# Fitting a nanobody to a helical face of a DUF1330 protein

The target is a DUF1330 domain-containing protein from Flavobacteriaceae. Its helical binding site mixes nonpolar side chains with lysines and acidic residues. The chemical problem is to cover the greasy parts without stranding polar groups away from both water and a partner.

All structures and binding effects here are computational predictions, and none is measured experimentally.

Target sequence: MIYLTVLLYVKKGKEKVFVEYENAVLPILKEHNGVLIHRLRPLEENYIGTSTEEQPYEIHLISFASDQHFKAYLQDSKRASFDALKNESLRLSYIYKGEKL

Starting nanobody: QVQLQESGGGLVQAGGSLRLSCAASGNTFNIFAMGWYRQAPGKERELVAGIFRSGILQYADSVKGRFTISRDNAKNTVYLQMNSLKPEDTAVYYCAVIQDGPEDPSLLDWYWGQGTQVTVSS

Backbone model:
């Protein structure tokens, strides 16, 4: 079992396009034994901390049964059909792979 | 239910042009995207071009600058203008329609045409 935390930063004014992209690709997770554990939309007023860094638009916690399942998800050709929506809307993403302690 | 009618395929010499069309009928409410895929013998079906309801266009790298996708919203028809055709463009071309799911709009339903053969001779 592997765990991924994804930080997603969206282009200003492209939030609707980004959500349409997510609606197209997130259901594909289950075809590869992927589970969307959490999908968070942080609000500016909910920030707790001292950092001045930009908040992500969304934060996902995802699990896969193995690295191979994750690689298969990334290589699923159905995801490529929506690359233009991603490119139009997603400005930056970080993906952290870790072990659950 | 969506029904797709493809037309415009055929045999053409290298460097030539073809225009494919695909008319969608039936329950065409909430179309998310329309587009074209192709499959050559022994190969996987691949995206050629797509147009999303937002107006965003997508092209495979192998066809950029040669193919143009367009849509007639009044007729629910998508077109693929294929210029500067090469023998490697030879394939069965499939129209595809992607629609929001009727019970869960966060799920997408895919509809496929029967396919139309495009053959480019050298």
């Amino acid at each position: 079992m592997i765990y991924l935390t994804v930080l997603l930063y969206v282009k200003k004014g492209k939030e609707k396009v980004f959500v349409e992209y997510e609606n197209a690709v997130l259901p594909i997770l289950k075809e590869h034994n992927g589970v969307l554990i959490h999908r968070l939309r942080p609000l500016e007023e909910n920030y707790i901390g001292t950092s001045t860094e930009e908040q992500p638009y969304e934060i996902h916690l995802i699990s896969f049964a193995s690295d191979q399942h994750f690689k298969a998800y990334l290589q699923d050709s159905k995801r490529a059909s929506f690359d233009a929506l991603k490119n139009e809307s997603l400005r930056l993403s970080y993906i952290y792979k870790g072990e659950k302690l | 239910q969506v029904q797709l009618q493809e037309s415009g395929g055929g045999l053409v010499q290298a460097g030539g042009s073809l225009r494919l069309s695909c008319a969608a009928s039936g329950n065409t409410f909430n179309i998310f995207a329309m587009g074209w895929y192709r499959q050559a013998p022994g190969k996987e079906r691949e995206l050629v071009a797509g147009i999303f309801r937002s107006g965003i266009l997508q092209y495979a790298d192998s066809v950029k600058g040669r193919f143009t996708i367009s849509r007639d919203n009044a007729k629910n028809t998508v077109y693929l203008q294929m210029n500067s055709l090469k023998p490697e463009d030879t394939a069965v071309y499939y129209c595809a329609v992607i629609q929001d799911g009727p019970e869960d709009p966060s799920l997408l339903d895919w509809y496929w045409g029967q396919g139309t053969q495009v053959t480019v001779s050298s």

Numbering is sequential along each chain and follows no antibody scheme. Every mutation is made in the binder, on the best design so far, called the parent.

## 1. Gln58 to Trp

Q: Gln58, in CDR2, hydrogen-bonds to the target backbone at Ala80, Asp83 and Ala84. Claim: the Trp variant and the parent bind about equally. True or false?

A: False; predicted binding is far worse, and no reliable pose emerges. A bulky indole probably cannot reproduce the amide's backbone hydrogen bonds. The parent stays.

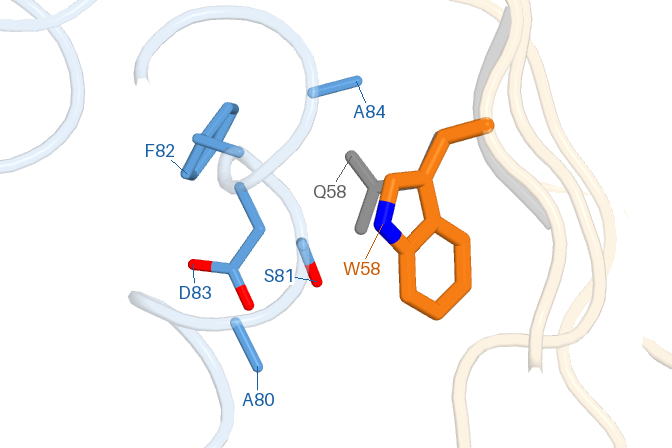
Gln58 to Trp, laid onto the parent's pose near target Ala80 to Ala84, with the old side chain gray, the new one orange and target residues blue. Here and below, any dashes link polar atoms that lie close in one sampled model; some don't hold up in repeat predictions, and the text doesn't count them.

## 2. Arg53 to Asp

Q: Arg53, in CDR2, forms a salt bridge with target Glu20. Characterise the effect of Asp here.

A: Unfavourable: predicted binding suffers. Asp53 only grazes Glu20, although binder Ser54 gains a hydrogen bond to it. Replacing opposite charges with like ones is the likely cost, and Arg53 stays.

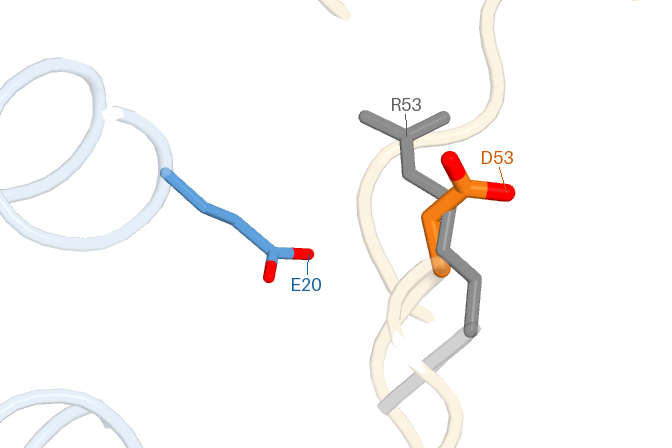
Arg53 to Asp, beside target Glu20.

## 3. Leu107 to Asp and Leu108 to Gln

Q: In CDR3, Leu107 rests on target Pro27, and Leu108 on Ala24 and Phe82. How would these mutations change engagement?

A: They strengthen predicted engagement, and this becomes the parent. Asp107 has no persistent contact and Gln108 only brushes Asn23 and Ala24, while binder Leu47 and Gln58 gain packing against target Ser81. The binder may settle differently, but the contacts do not clearly explain the gain.

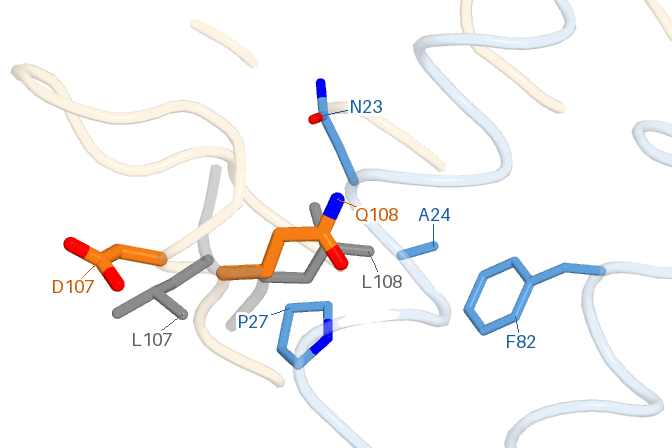
Leu107 to Asp and Leu108 to Gln, with target Asn23, Ala24, Pro27 and Phe82.

## 4. Ile56 to Trp

Q: Ile56, in CDR2, nestles among target Val17, Ala84, Leu85 and Glu88. Is Trp deleterious?

A: Yes, severely so in the prediction, which finds no dependable pose. The niche seems to suit a compact nonpolar side chain and may lack room for an indole. Ile56 stays.

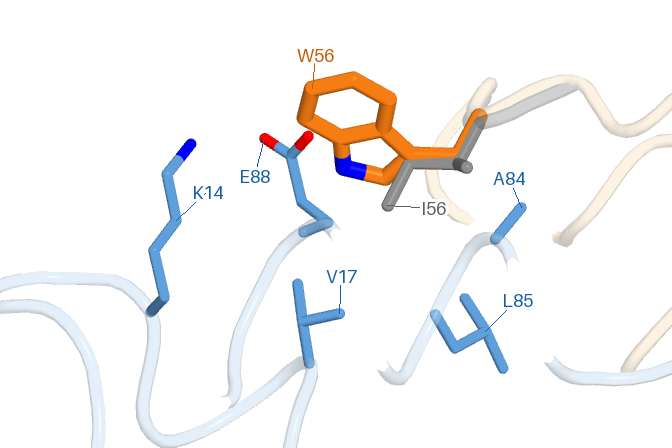
Ile56 to Trp, laid onto the parent's pose near target Val17, Ala84, Leu85 and Glu88.

## 5. Phe52 to Pro and Leu57 to Pro

Q: In CDR2, Phe52 lies against target Phe82 and Leu85, while Leu57 skims Ala84. Would the double proline variant be a stronger or weaker candidate?

A: Much weaker, by prediction, with no trustworthy pose. The aromatic ring is gone, and prolines may distort the backbone, though the two mutations' effects cannot be separated. Neither is kept.

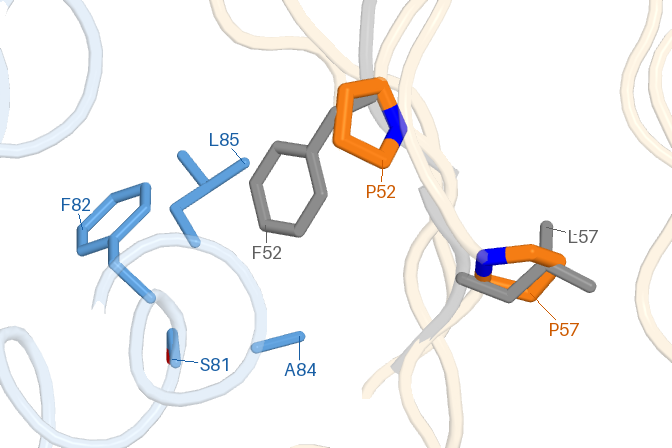
Phe52 to Pro and Leu57 to Pro, laid onto the parent's pose near target Phe82, Ala84 and Leu85.

## 6. Ser106 to Asn

Q: Ser106, in CDR3, touches target Asn23. Claim: the Asn variant and the parent bind about equally. True or false?

A: False; the variant is predicted to bind worse. Asn106 still touches Asn23, so the contacts leave the loss unexplained. Ser106 stays.

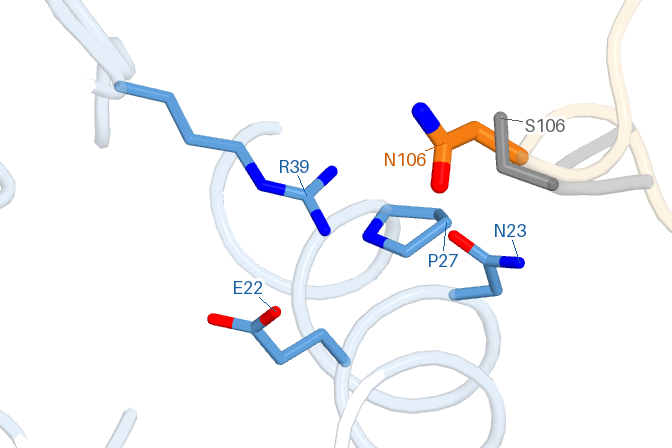
Ser106 to Asn, near target Asn23 and Pro27.

## 7. Ser54 to Ile and Gln108 to Leu

Q: Ser54, in CDR2, lightly touches target Glu20 and Leu85, as Gln108 does Asn23 and Ala24. Characterise the effect of this pair.

A: Favourable: predicted binding improves, giving a new parent. Ile54 sits against Val17, Glu20 and Leu85, the restored Leu108 covers Ala24, and binder Asp107 now forms a salt bridge with target Lys30. Binder Leu47 and Gln58 lose their packing with Ser81, and Ser106 its packing with Asn23. Extra nonpolar burial and the charge pair plausibly outweigh these losses, but neither mutation can take sole credit.

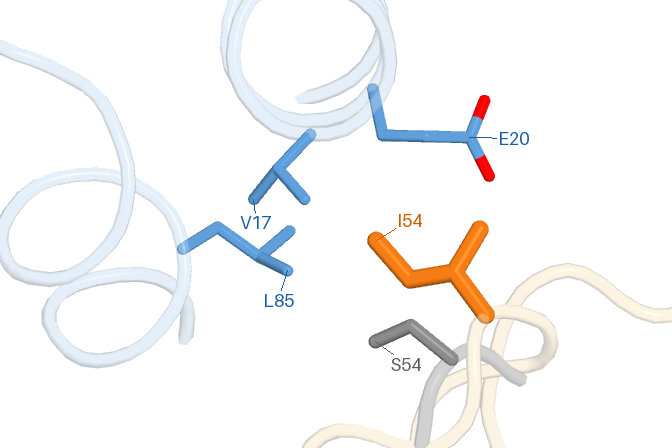
Ser54 to Ile, with target Val17, Glu20 and Leu85.

## 8. Ile56 to Asn and Asp107 to Phe

Q: Ile56 contacts target Val17, Ala84, Leu85 and Glu88, and Asp107 pairs with Lys30. How would these mutations change engagement?

A: They greatly weaken predicted engagement. Asn56 keeps Leu85 and hydrogen-bonds to Glu88 but gives up Val17 and Ala84. Phe107 leans on Lys30 without pairing its charge. Either loss could be responsible, and the parent stays.

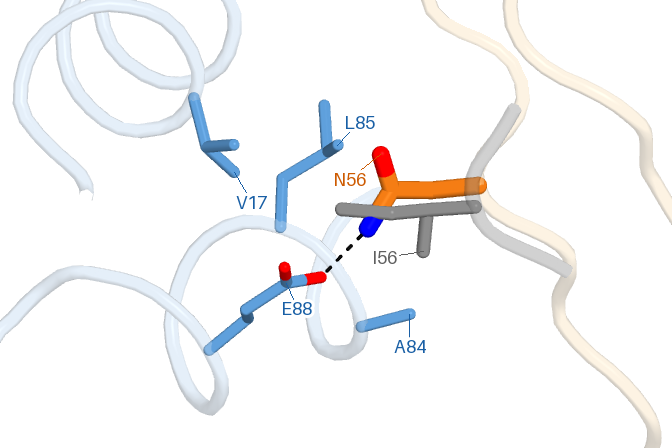
Ile56 to Asn, with target Val17, Ala84, Leu85 and Glu88.

## 9. Ile54 to Asn and Trp110 to Gln

Q: Ile54 meets target Val17, Glu20 and Leu85, while Trp110, in CDR3, lies against Lys78 and Phe82. Is this pair deleterious?

A: Yes, heavily so by prediction, and the binder finds no convincing pose. Both mutations replace hydrophobic surface with an amide, probably weakening separate parts of the interface at once. Neither is kept.

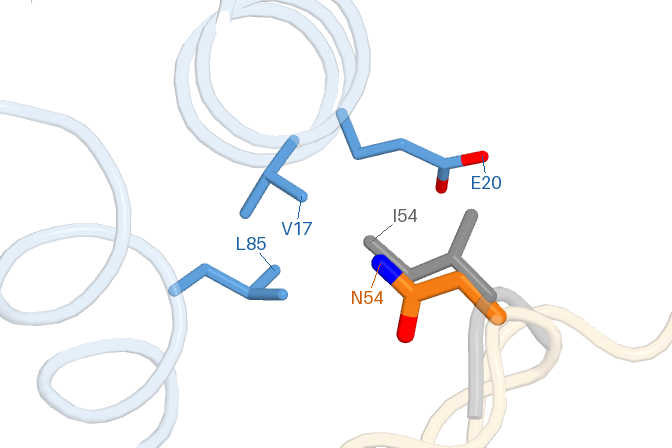
Ile54 to Asn, near target Val17, Glu20 and Leu85.

## 10. Phe52 to Ile

Q: Phe52 contacts target Phe82 and Leu85. Would the Ile variant be a stronger or weaker candidate?

A: Far weaker, the prediction suggests, and its placement is uncertain. Hydrophobicity alone seems insufficient: a shorter, branched side chain may not fill the space as a flat ring does. Phe52 stays.

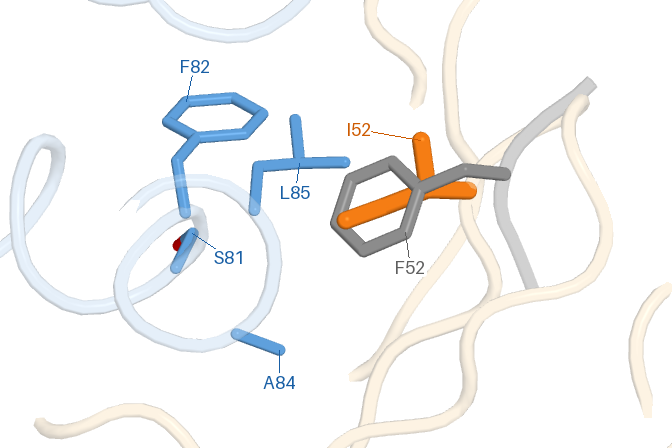
Phe52 to Ile, near target Phe82 and Leu85.

## 11. Phe52 to Trp

Q: This mutation puts a larger aromatic where Phe52 meets target Phe82 and Leu85. Claim: variant and parent bind about equally. True or false?

A: False; predicted binding is far worse, without a reliable pose. Taken with the Ile result, this suggests that size and shape both matter. The parent stays.

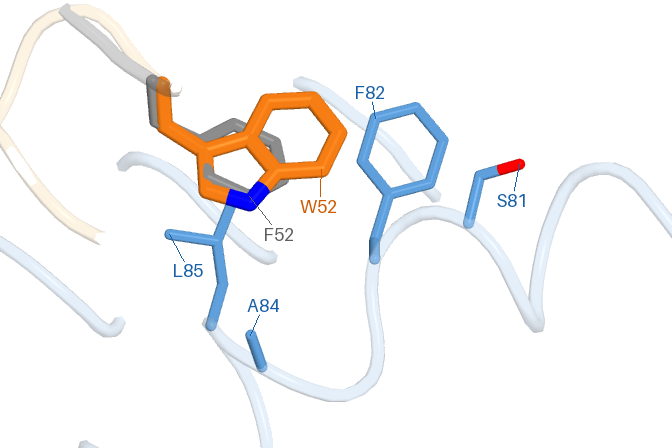
Phe52 to Trp, near target Phe82 and Leu85.

## 12. Pro105 to Gly

Q: Pro105, in CDR3, makes no lasting contact with the target. Characterise the effect of Gly here.

A: Favourable: predicted binding improves, and this becomes the parent. Gly105 makes no lasting contact either, so direct interactions do not explain the gain. A freer backbone may help the loop position its other residues.

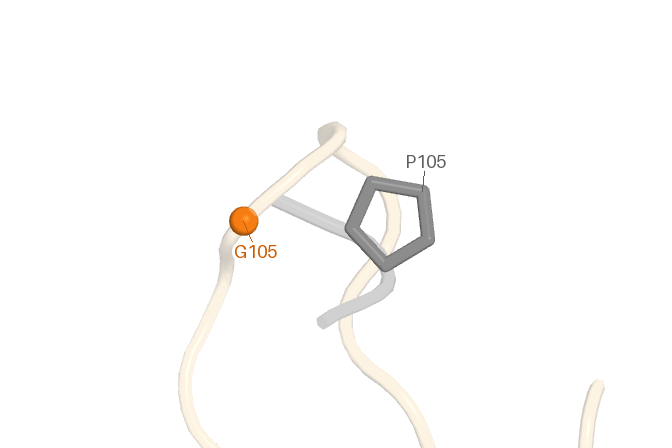
Pro105 to Gly, with the old binder laid onto the new pose and no target residue near enough to draw.

## 13. Phe32 to Ala

Q: Phe32, in CDR1, spans target Glu20, Ala24, Phe82 and Leu85. How would Ala change engagement?

A: It weakens predicted engagement. Ala32 holds no steady contact, and binder Ile54 shifts from target Lys16 to Leu85. A methyl group is probably too short to bridge these helical surfaces, and Phe32 stays.

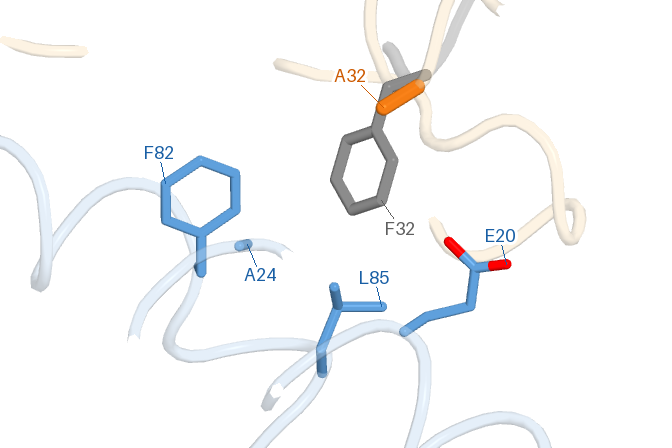
Phe32 to Ala, with target Glu20, Ala24, Phe82 and Leu85.

## 14. Ile54 to Ser and Leu108 to Arg

Q: In this parent, Ile54 covers target Lys16, Val17 and Glu20, and Leu108 covers Ala24. Is this pair deleterious?

A: Yes, predicted binding drops sharply. Arg108 forms a salt bridge with Glu20, hydrogen-bonds to the Asn23 backbone and touches Ala24. Ser54, however, only grazes Leu85, and binder Gln58 loses its packing with target Asp83. The new polar bonds apparently fail to repay the lost packing, so the parent stays.

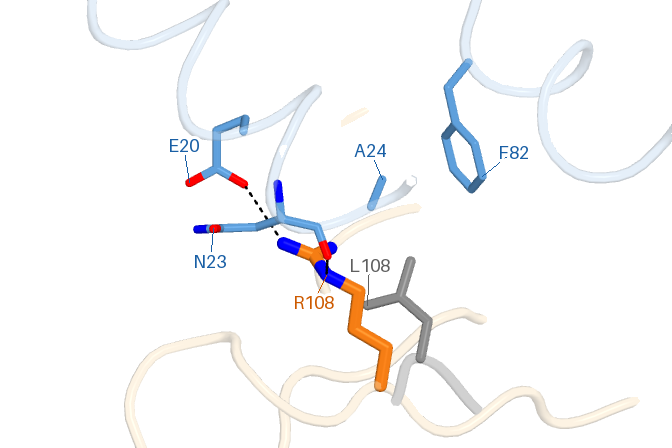
Leu108 to Arg, with target Glu20, Asn23, Ala24 and Phe82.

## 15. Phe52 to Tyr and Ser106 to Met

Q: Phe52 rests on target Phe82 and Leu85, and Ser106 now brushes Pro27. Would this variant be a stronger or weaker candidate?

A: Much weaker, by prediction. Tyr52 keeps the ring's contacts and hydrogen-bonds to the Ser81 backbone, while Met106 reaches Leu26 and Pro27. These added contacts do not explain the decline. Burying a hydroxyl may be costly, or position 106 may disfavour larger residues. Neither mutation is kept.

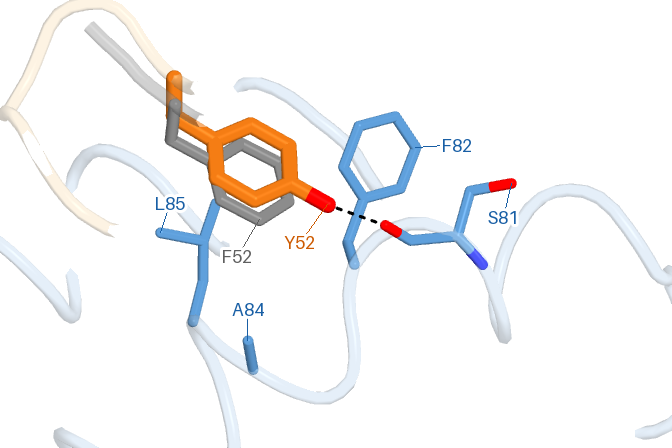
Phe52 to Tyr, with target Ser81, Phe82 and Leu85.

## 16. Ile54 to Arg

Q: Ile54 lies against target Lys16, Val17 and Glu20. Claim: the Arg variant and the parent bind about equally. True or false?

A: False; the variant is predicted to bind far worse. Arg54 forms a salt bridge with Glu20 and touches Lys16 but leaves Val17. Nonpolar cover for Val17 may be worth more than another positive charge beside target Lys16 and binder Arg53. Ile54 stays.

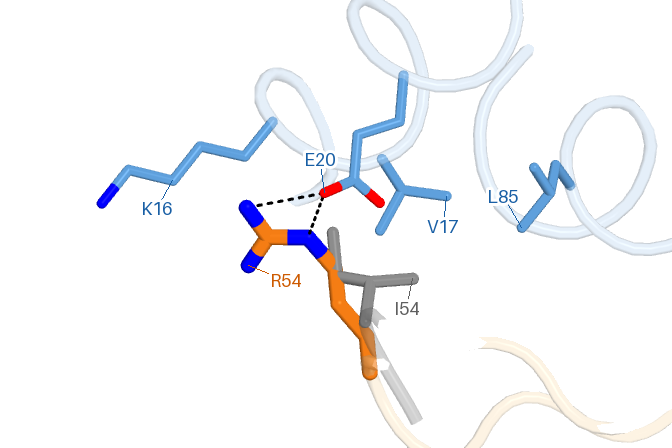
Ile54 to Arg, with target Lys16, Val17, Glu20 and Leu85.

## 17. Phe32 to Tyr and Gln58 to Trp

Q: Phe32 contacts target Glu20, Ala24, Phe82 and Leu85, and Gln58 bonds to the backbone at Ala80, Asp83 and Ala84. Characterise the effect of this pair.

A: Strongly unfavourable in the prediction. Tyr32 hydrogen-bonds to the Glu20 backbone but loses Leu85. Trp58 merely leans on Ala84, which binder Ile56 no longer touches. Trp58 fared badly alone in design 1, so it may account for much of the loss. The parent stays.

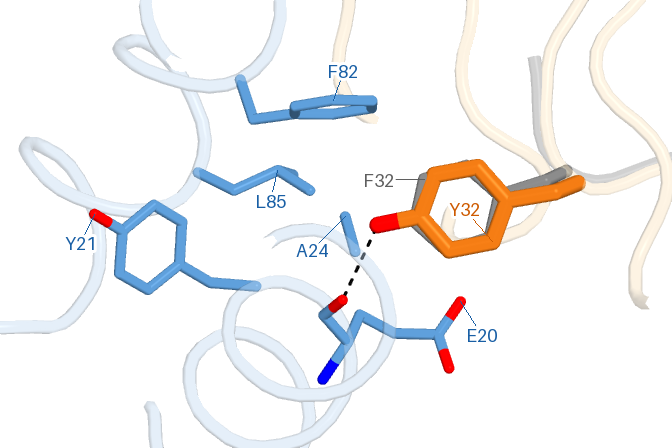
Phe32 to Tyr, with target Glu20, Ala24, Phe82 and Leu85.

## 18. Leu108 to Asn

Q: Leu108 sits against target Ala24. How would Asn change engagement?

A: It weakens predicted engagement. Asn108 trades Ala24 for a hydrogen bond to the Asn23 backbone, and binder Ile54 moves from target Lys16 to Leu85. Nonpolar contact seems preferable in this parent, although Gln108 in design 3 shows that a polar residue can be tolerated. Leu108 stays.

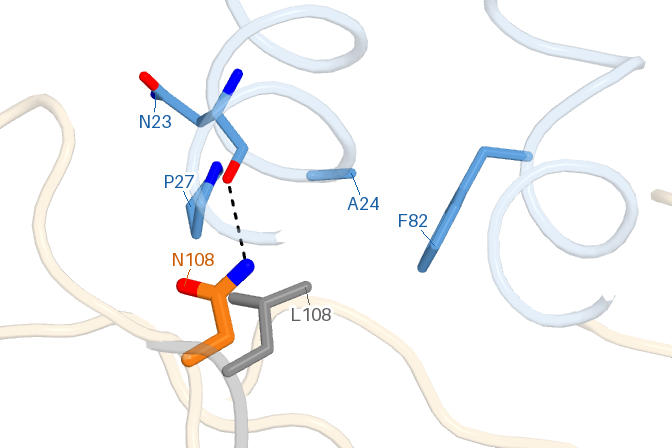
Leu108 to Asn, near target Asn23 and Ala24.

## 19. Gln58 to Arg and Asp107 to Ser

Q: Gln58 bonds to the target backbone at Ala80, Asp83 and Ala84, and Asp107 pairs with Lys30. Is this pair of mutations deleterious?

A: Yes, predicted binding falls steeply. Arg58 touches Ala84 but keeps only the Ala80 hydrogen bond, while Ser107 loses the salt bridge and just skims Pro27. Both losses may contribute, and the parent stays.

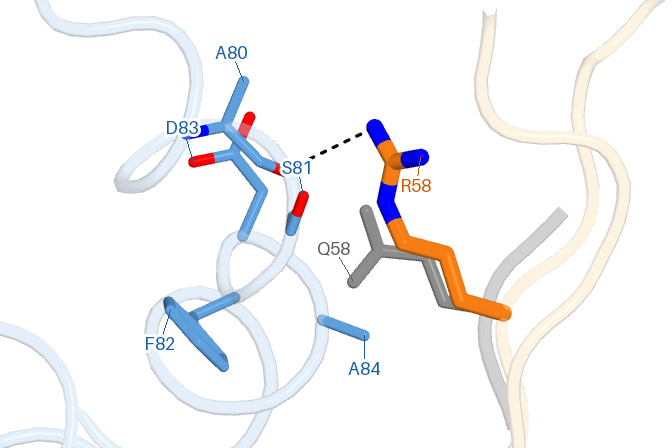
Gln58 to Arg, near target Ala80, Asp83 and Ala84.

## What this target wants from a binder

Design 12 is the best overall. It carries Ser54 to Ile, Pro105 to Gly and Leu107 to Asp, and is predicted to bind far better than the start, with a confidently modelled interface.

Final sequence: QVQLQESGGGLVQAGGSLRLSCAASGNTFNIFAMGWYRQAPGKERELVAGIFRIGILQYADSVKGRFTISRDNAKNTVYLQMNSLKPEDTAVYYCAVIQDGPEDGSDLDWYWGQGTQVTVSS

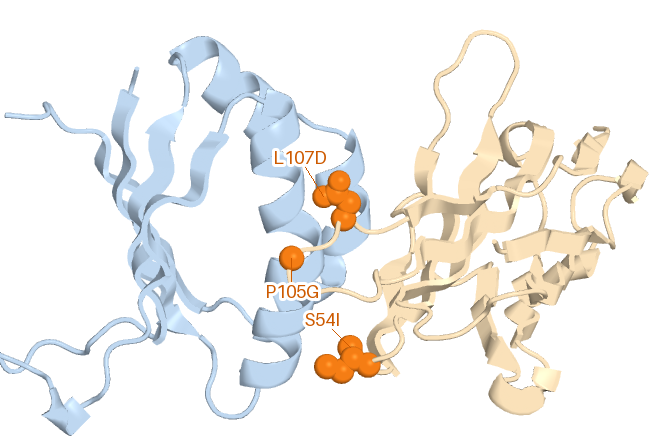
The whole final complex, with the target pale blue, the binder pale orange and side chains that differ from the start as orange spheres.

The predictions favour a hydrophobic centre over target Phe82 and Leu85, with phenylalanine at binder positions 32 and 52. Binder Trp110 and Ile98 also cover Phe82, though Trp110 is never changed alone and Ile98 is untested. Compact aliphatic residues suit the flanks: Ile54 and Ile56 by target Val17, and Leu108 over Ala24.

Around that centre, the predictions favour specific polar partners: binder Arg53 for target Glu20, Gln58 for the backbone at Ala80, Asp83 and Ala84, and probably Asp107 for Lys30. Framework Tyr37 hydrogen-bonds to target Ser81 but is untested. In CDR3, Gly is preferred to Pro at 105, and Ser to Asn at 106, for reasons the contacts do not reveal.

The predictions argue against Trp at 52, 56 or 58, smaller side chains at 32 or 52, and an acid at 53. They also argue against trading nonpolar packing for a new hydrogen bond or salt bridge, especially at 54.